# Recognition of an Rrf2 family regulator by a nanobody

The nanobody covers a surface of helices and loops, mixing charged, polar and hydrophobic side chains, on an Rrf2 family transcriptional regulator from a candidate division Zixibacteria bacterium. All structures and binding effects here are computed estimates, untested by experiment.

Target: MQISRKADYALRAITFLVNQPENKRSSISEIAESEGIPRDFLAKILKELCRTGFLKSFQGVTGGYQLAKDKSQISFLNVIEAMQGEVKVNMCVDDNGGCQCNHRISCTMLPFWKKIQKNVVRDLSEVTFDDPKFIRK

Starting nanobody: QVQLVESGGGLVQPGGSLRLSCVDSRSDVEVLRRNWYRQAPGKERELVAALFEYGKTKYADSVKGRFTISRDNAKNTVYLQMRDLKPEDTAVYYCNLLLRKPPENPPWGQGTQVTVSS

This is the structural model for those sequences.
């Protein structure tokens, strides 16, 4: 399992917005400069974050982006899965692809992979953006 | 849709106790965290307590040691046990869920009023 560039940048964009005053609308340029994200990629990411309900956008000279959800309502798992799909540690735990070996029904490794999968999902779900460790200065 | 009903609020003297309840009428969704929020008059809604699916808890500093979040899975109910209540705890209390597949904009419920006064 690898966190995609898109998911990584989405997490950075949300972290920036969590650190802004609640009523501030942040421009794409502010976010891109602060987080070191290429502007063209960030534009696509922000559009997707709006489409999936994490952000809202405002038009005009006072426009920009804000969180659409309370920061306690957003986890790392939510953002990662919105950007790249359901988290799977390997093919064995993927119900649609599954293990490609000859031992699928009686695979002795599958119980261990299922436990690892559960722990990864739990750990990602327990990181939420209301954690005070995300406060910068 | 997930439907949440808050109850258990009321008028209580300083130092008193209340237990709030939140019943979830749906069980077909994957829940990551169960939360209690409150909103006092003229203030923004704030997170008070959170119970993660695997048992981790978090509390606002203002309620640590006085409030306890818990759940009863058989009854699909989340509780907020409030002890040593103070006038500054006066607020409307809301429960809400953090889902693995969050809906776009779930509305907040009506909440339950807690009033702490002499």
């Amino acid at each position: 399992m690898q966190i995609s560039r898109k998911a990584d940048y989405a997490l950075r964009a949300i972290t920036f917005l969590v650190n802004q005053p609640e009523n501030k609308r942040s421009s794409i340029s502010e976010i891109a400069e602060s987080e070191g994200i290429p502007r063209d990629f960030l534009a696509k990411i922000l559009k997707e974050l709006c489409r999936t309900g994490f952000l809202k956008s405002f038009q005009g000279v006072t426009g920009g982006y804000q969180l659409a959800k309370d920061k306690s309502q957003i986890s790392f798992l939510n953002v990662i899965e919105a950007m790249q799909g359901e988290v799977k540690v390997n093919m064995c735990v993927d119900d649609n692809g599954g293990c490609q070996c000859n031992h699928r029904i009686s695979c002795t490794m599958l119980p261990f992979w299922k436990k690892i999968q559960k722990n990864v999902v739990r750990d990602l779900s327990e990181v939420t953006f209301d954690d005070p460790k995300f406060i910068r200065k | 849709q997930v439907q949440l009903v808050e109850s258990g609020g009321g008028l209580v003297q300083p130092g008193g106790s209340l237990r709030l309840s939140c019943v979830d009428s749906r069980s077909d969704v994957e829940v990551l965290r169960r939360n209690w929020y409150r909103q006092a008059p003229g203030k923004e809604r704030e997170l008070v307590a959170a119970l993660f699916e695997y048992g981790k808890t978090k509390y606002a500093d203002s309620v640590k040691g006085r409030f306890t979040i818990s759940r009863d899975n058989a009854k699909n109910t989340v509780y907020l046990q409030m002890r040593d209540l103070k006038p500054e705890d006066t607020a409307v209390y809301y429960c809400n869920l953090l889902l693995r597949k969050p809906p776009e904009n779930p509305p907040w419920g009506q909440g339950t009023q807690v009033t702490v006064s002499s």

Numbering is sequential along each chain, without an antibody scheme. Substitutions are always in the nanobody, and each variant is compared with the parent sequence, the best design up to that point.

1. p.Leu32Tyr and p.Tyr54Val replace a CDR1 leucine resting on target Leu77 and Ser125 and a CDR2 tyrosine lying against target Arg122. They are predicted to leave the nanobody binding far less tightly. No reliable pose emerges; added bulk at 32 or lost ring surface at 54 could be responsible.

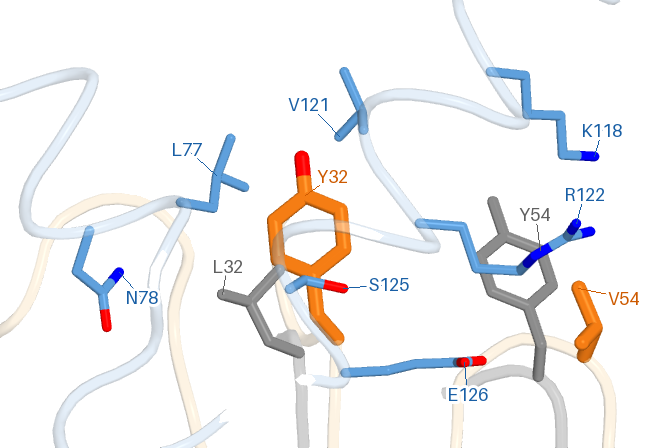
p.Leu32Tyr and p.Tyr54Val near target Leu77, Arg122 and Ser125, with old side chains gray, new ones orange and target residues blue. Here and below, any dashes link polar atoms that lie close in one sampled model; some don't hold up in repeat predictions, and the text doesn't count them.

2. p.Arg33Tyr and p.Phe52Glu remove a CDR1 arginine bonded to target Ser72, Thr128 and Asp130, and a CDR2 ring against target Glu126. This variant is expected to bind on par with the parent. Tyr33 lies against Glu126 and Thr128 and hydrogen-bonds to the Glu126 backbone, while nanobody Leu47 and Lys58 gain contacts. These may offset the lost salt bridge and Glu52's repulsion from Glu126. The parent stays.

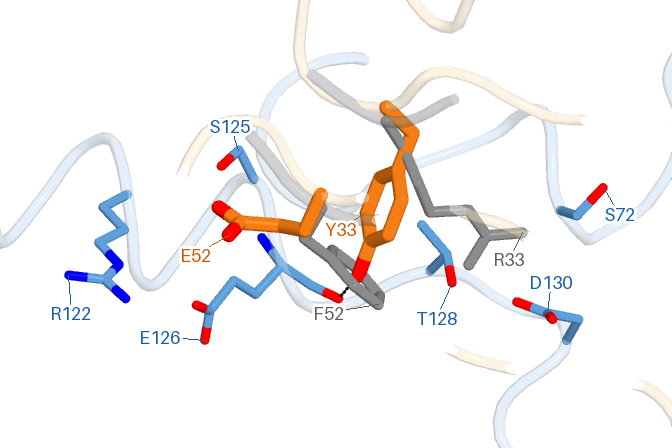
p.Arg33Tyr and p.Phe52Glu near target Glu126, Thr128 and Asp130.

3. p.Tyr54Lys and p.Leu98Ile alter the ring on target Arg122 and the CDR3 leucine on target Gln73. Assuming both, the modeled complex is much less stable, and its geometry is uncertain. Lysine may repel Arg122, and isoleucine's branch near the backbone may fit poorly.

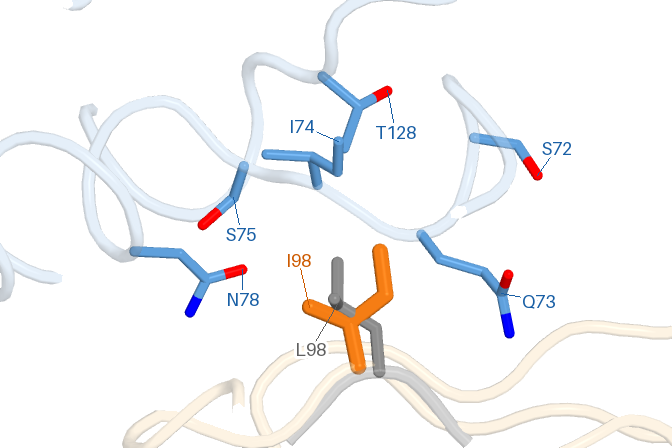
p.Leu98Ile near target Gln73, Ile74 and Ser75.

4. p.Lys101Asn and p.Pro106Asp change CDR3 residues with no steady target contact. If we introduce them, we expect tighter binding. Asn101 remains free, while Asp106 grazes target Lys69 and Gln73. A more negative loop may suit Lys69, although neither substitution is tested alone. This variant becomes the parent.

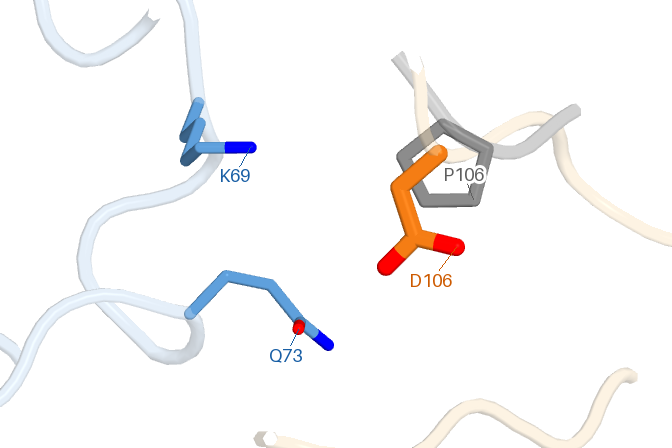
p.Pro106Asp near target Lys69 and Gln73.

5. p.Asn35Tyr changes a CDR1 residue brushing target Ser72 and Gln73, and p.Leu98Gln changes the leucine on Gln73. The predicted change in binding is a large decrease, with no dependable pose. Tyrosine may crowd this loop, while glutamine gives up a nonpolar surface.

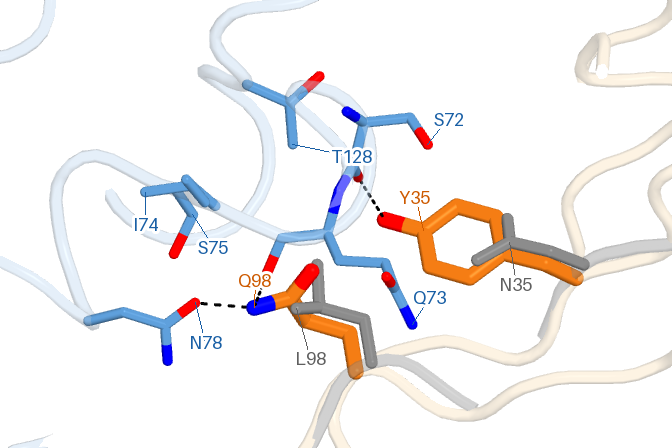
p.Asn35Tyr and p.Leu98Gln near target Ser72 and Gln73.

6. p.Leu99Asp and p.Pro102Ala affect a CDR3 residue whose backbone bonds to target Asn78 and a proline against target Phe54 and Asn78. The pair is predicted to loosen binding greatly. The model settles on no clear arrangement; a new charge or the loss of proline's rigidity may disturb the loop.

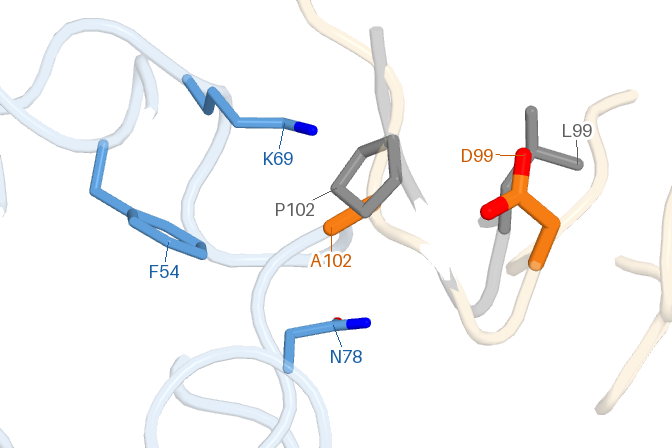
p.Leu99Asp and p.Pro102Ala near target Phe54 and Asn78.

7. p.Arg34Ser in CDR1 and p.Asn105Ile in CDR3 replace residues lacking steady contacts. This variant is predicted to bind more strongly than the parent. Ser34 makes no lasting contact, and Ile105 only skims target Lys69. Nanobody Lys56 pairs with target Glu126 and the Glu104 backbone bonds to Lys69, but Arg33 and Lys58 lose their salt bridges to target Asp130. These mixed shifts do not clearly explain the gain. Both substitutions carry forward.

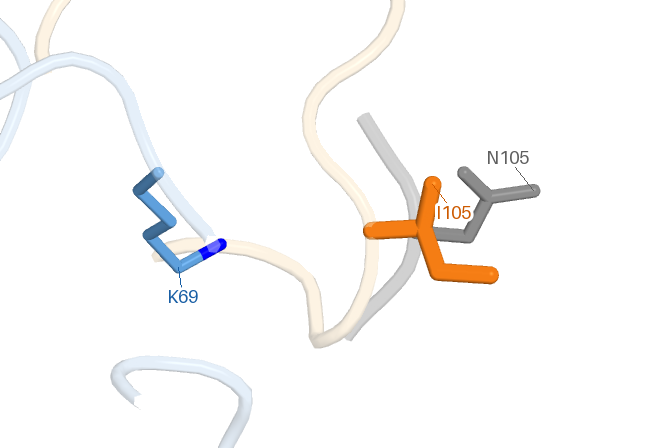
p.Asn105Ile near target Lys69.

8. p.Arg33Phe and p.Asn35Asp replace residues now hydrogen-bonded to the target, the arginine to Thr128 and the Glu126 backbone, the asparagine to Gln73. With both, the complex is expected to be far less stable. No trustworthy pose results. Since tyrosine is tolerated at 33 in variant 2, the missing hydroxyl or the new charge at 35 is a likelier cause than the ring.

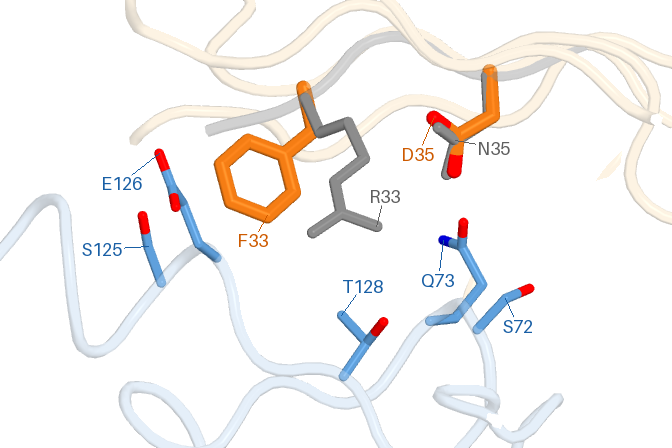
p.Arg33Phe and p.Asn35Asp, laid onto the parent's pose, near target Gln73, Glu126 and Thr128.

9. p.Leu98Asn and p.Pro102Val change the residues resting on target Gln73 and on target Phe54 and Asn78, respectively. Introducing them, we predict much looser binding. Both new side chains make only glancing contact, and nanobody Asn35 and Tyr37 lose their hydrogen bonds to Gln73. The two original residues may help seat their neighbors.

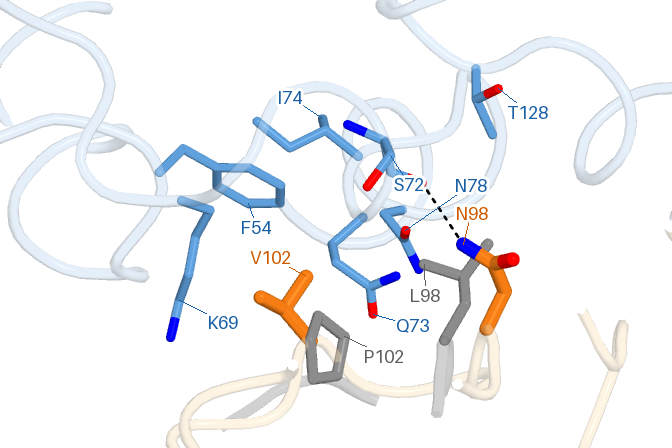
p.Leu98Asn and p.Pro102Val near target Phe54, Gln73 and Asn78.

10. p.Glu104Pro and p.Asp106Pro alter CDR3 residues that hold target Lys69, by a backbone hydrogen bond and a salt bridge, respectively. Computed binding falls steeply, and the nanobody's placement is unresolved. The prolines remove negative charge and restrict the backbone, plausibly releasing the lysine.

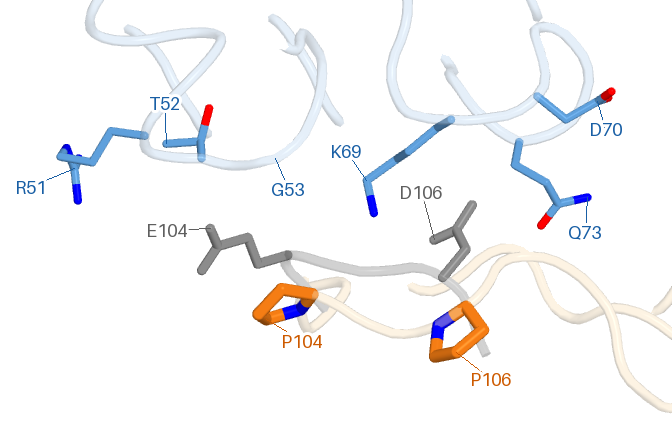
p.Glu104Pro and p.Asp106Pro near target Lys69.

11. p.Leu32Asp changes the leucine on target Leu77 and Ser125, and p.Leu97Val a CDR3 residue whose backbone bonds to target Gln73. The nanobody is then expected to bind far less tightly. No convincing pose appears. A carboxylate is a poor partner for Leu77, though valine could also distort the backbone.

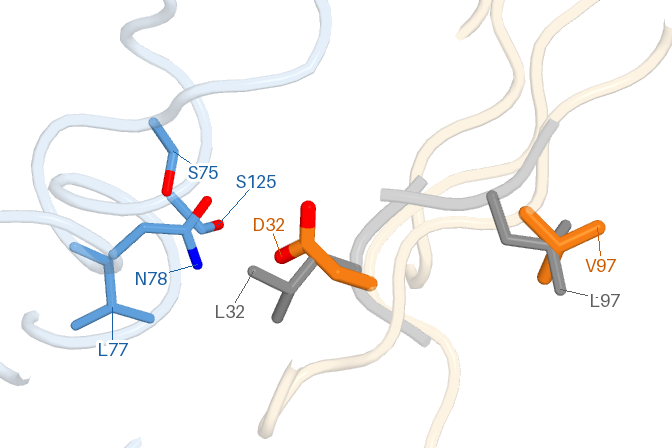
p.Leu32Asp and p.Leu97Val, laid onto the parent's pose, near target Leu77 and Ser125.

12. p.Leu98Phe and p.Pro102Leu enlarge the side chains on target Gln73 and on target Phe54 and Asn78. The variant shows much weaker predicted binding than the parent, and it lacks a reliable pose. Both residues remain hydrophobic, so shape appears to matter beyond nonpolar character.

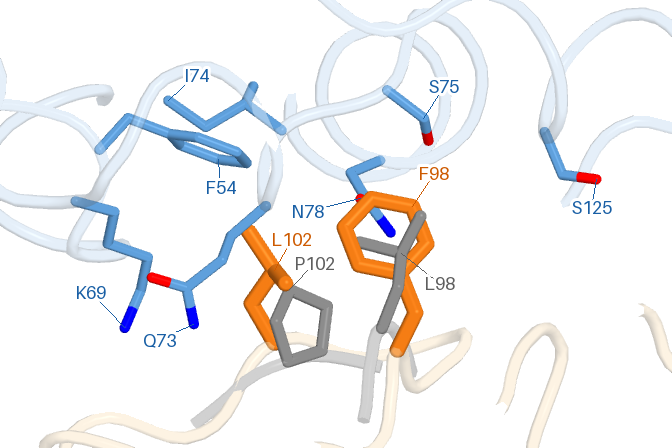
p.Leu98Phe and p.Pro102Leu near target Phe54, Gln73 and Asn78.

13. p.Tyr54Leu replaces a ring now touching target Arg122 and hydrogen-bonding to target Glu126, while p.Leu98Val shortens the leucine on target Gln73. Assuming both, the predicted complex is far less stable, with no settled geometry. Leucine lacks tyrosine's flat face and hydroxyl, and valine may not reach far enough.

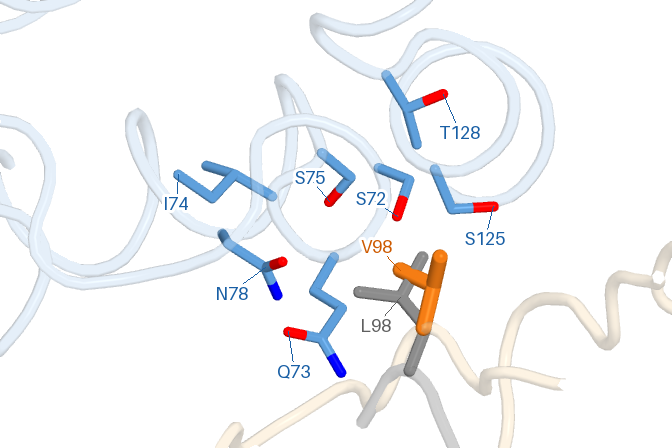
p.Leu98Val near target Gln73, Ile74 and Ser75.

14. p.Lys56Asp reverses a CDR2 charge paired with target Glu126. p.Arg100Lys replaces a CDR3 arginine that lies on target Leu77 and Val121, bonds to Asn78 through its backbone and pairs with Glu81 and Glu86. If we introduce both, we expect far looser binding. The pose is uncertain. Aspartate may repel Glu126, and lysine lacks arginine's broad hydrogen-bonding head.

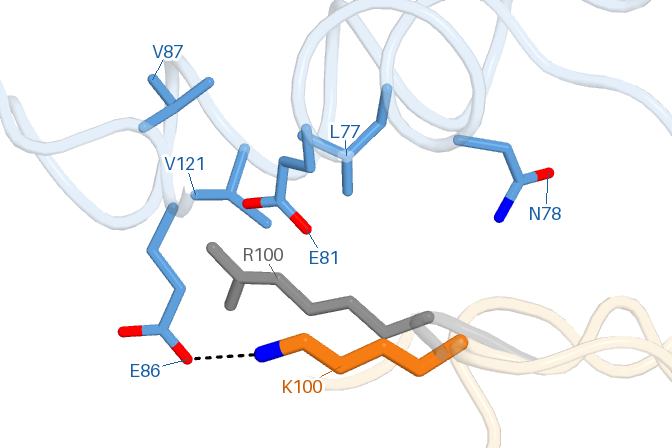
p.Arg100Lys near target Leu77, Glu81 and Glu86.

15. p.Arg33Lys and p.Glu104Asp conserve charge at residues bonded to target Glu126 and Thr128 and to target Lys69, respectively. The computed effect is a large decrease in binding. Lys33 merely grazes Thr128 and Asp130, and Asp104 only brushes Lys69 and its neighbors. Salt bridges from nanobody Lys56 to Glu126 and Arg100 to Glu86 also disappear. Charge alone seems insufficient without the right geometry.

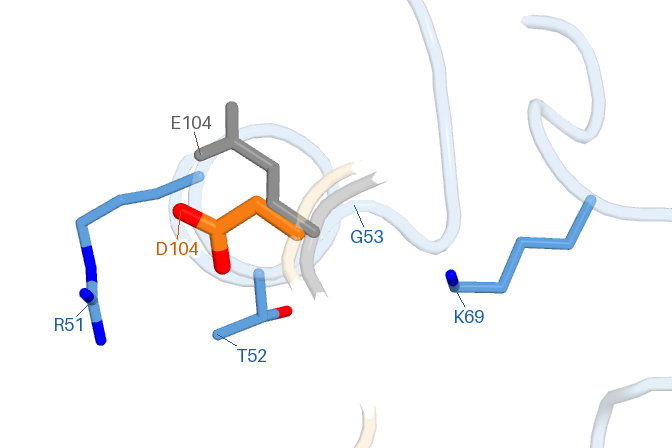
p.Glu104Asp near target Thr52, Gly53 and Lys69.

16. p.Val29Ile in CDR1 and p.Glu53Gln in CDR2 change residues with no steady target contact. They are predicted to leave the nanobody binding more tightly. Neither new residue engages the target, but nanobody Arg33 regains target Asp130, Asn35 bonds to the Ser72 backbone and Leu98 reaches Ile74. The Lys56 salt bridge and Arg100's contact with target Val121 lapse. The benefit is presumably indirect, perhaps through loop shape or less negative charge. This variant becomes the parent.

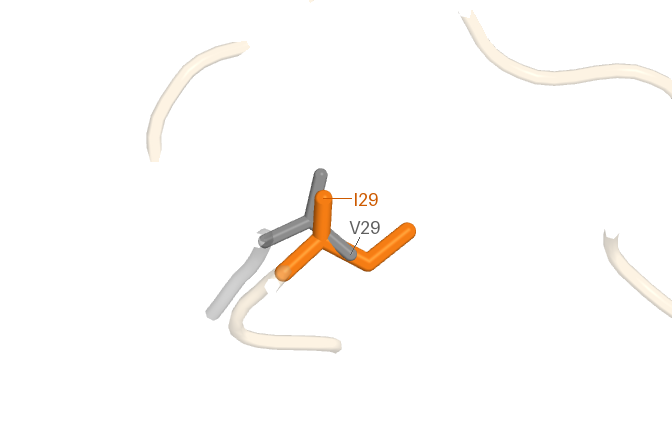
p.Val29Ile, with no target residue close enough to draw.

17. p.Arg33Met and p.Leu98Asn replace the arginine bonded to target Thr128 and Asp130 and the leucine covering target Gln73, Ile74 and Ser75. Binding is expected to be far weaker than the parent's. Met33 only rests on Thr128. Asn98 hydrogen-bonds to target Asn78 and the Gln73 backbone, while nanobody Arg100 and Pro102 lose hold of Asn78. The new bonds apparently cannot repay the lost packing and salt bridge.

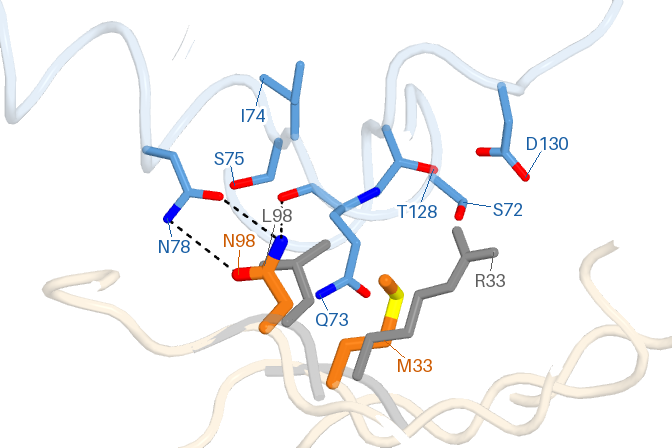
p.Arg33Met and p.Leu98Asn near target Gln73, Asn78, Thr128 and Asp130.

18. p.Leu99Ser and p.Arg100Thr change residues whose backbones bond to target Asn78, the arginine also engaging Leu77 and Glu81. With both, the modeled complex is much less stable and has no dependable pose. Threonine cannot form the salt bridge, and the smaller side chains may support the loop poorly.

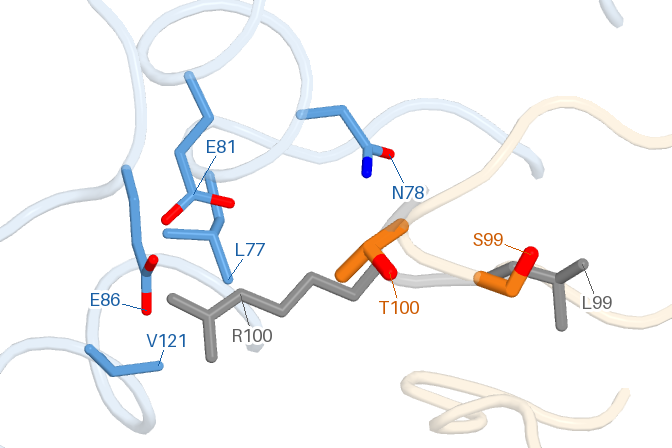
p.Leu99Ser and p.Arg100Thr, laid onto the parent's pose, near target Leu77, Asn78 and Glu81.

The best design overall is variant 16, which carries p.Val29Ile, p.Arg34Ser, p.Glu53Gln, p.Lys101Asn, p.Asn105Ile and p.Pro106Asp. It is predicted to bind far better than the starting nanobody, with a confidently modeled interface.

Final nanobody: QVQLVESGGGLVQPGGSLRLSCVDSRSDIEVLRSNWYRQAPGKERELVAALFQYGKTKYADSVKGRFTISRDNAKNTVYLQMRDLKPEDTAVYYCNLLLRNPPEIDPWGQGTQVTVSS

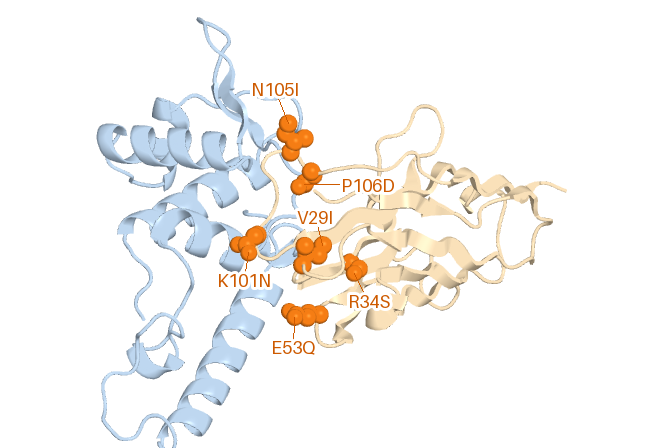
The final complex, with the target pale blue, the nanobody pale orange and side chains that differ from the start as orange spheres.

The predictions favor keeping the central contacts and varying the periphery, where every gain comes from positions initially lacking steady contact. Nanobody Leu98 covers target Gln73 to Ser75, beside polar Asn35 and Tyr37, which hydrogen-bond to Ser72 and Gln73. Leucine at 32 suits target Leu77, and tyrosine at 54 suits Lys118 and Arg122. Arginine at 100 pairs with target Glu81, and arginine at 33 with Asp130, although Tyr33 is tolerated alongside Glu52. Proline at 102 fits against target Phe54 and Asn78. The CDR3 backbone bonds to Gln73, Asn78 and Lys69, and aspartate at 106 complements that lysine.

The predictions disfavor changing the shape or polarity of Leu32, Leu98 or Pro102, removing the ring at 54, shortening Arg100, or placing prolines at 104 and 106. Even conservative substitutions at these contacts fare poorly. Because every variant combines two substitutions, each single-position preference remains an inference.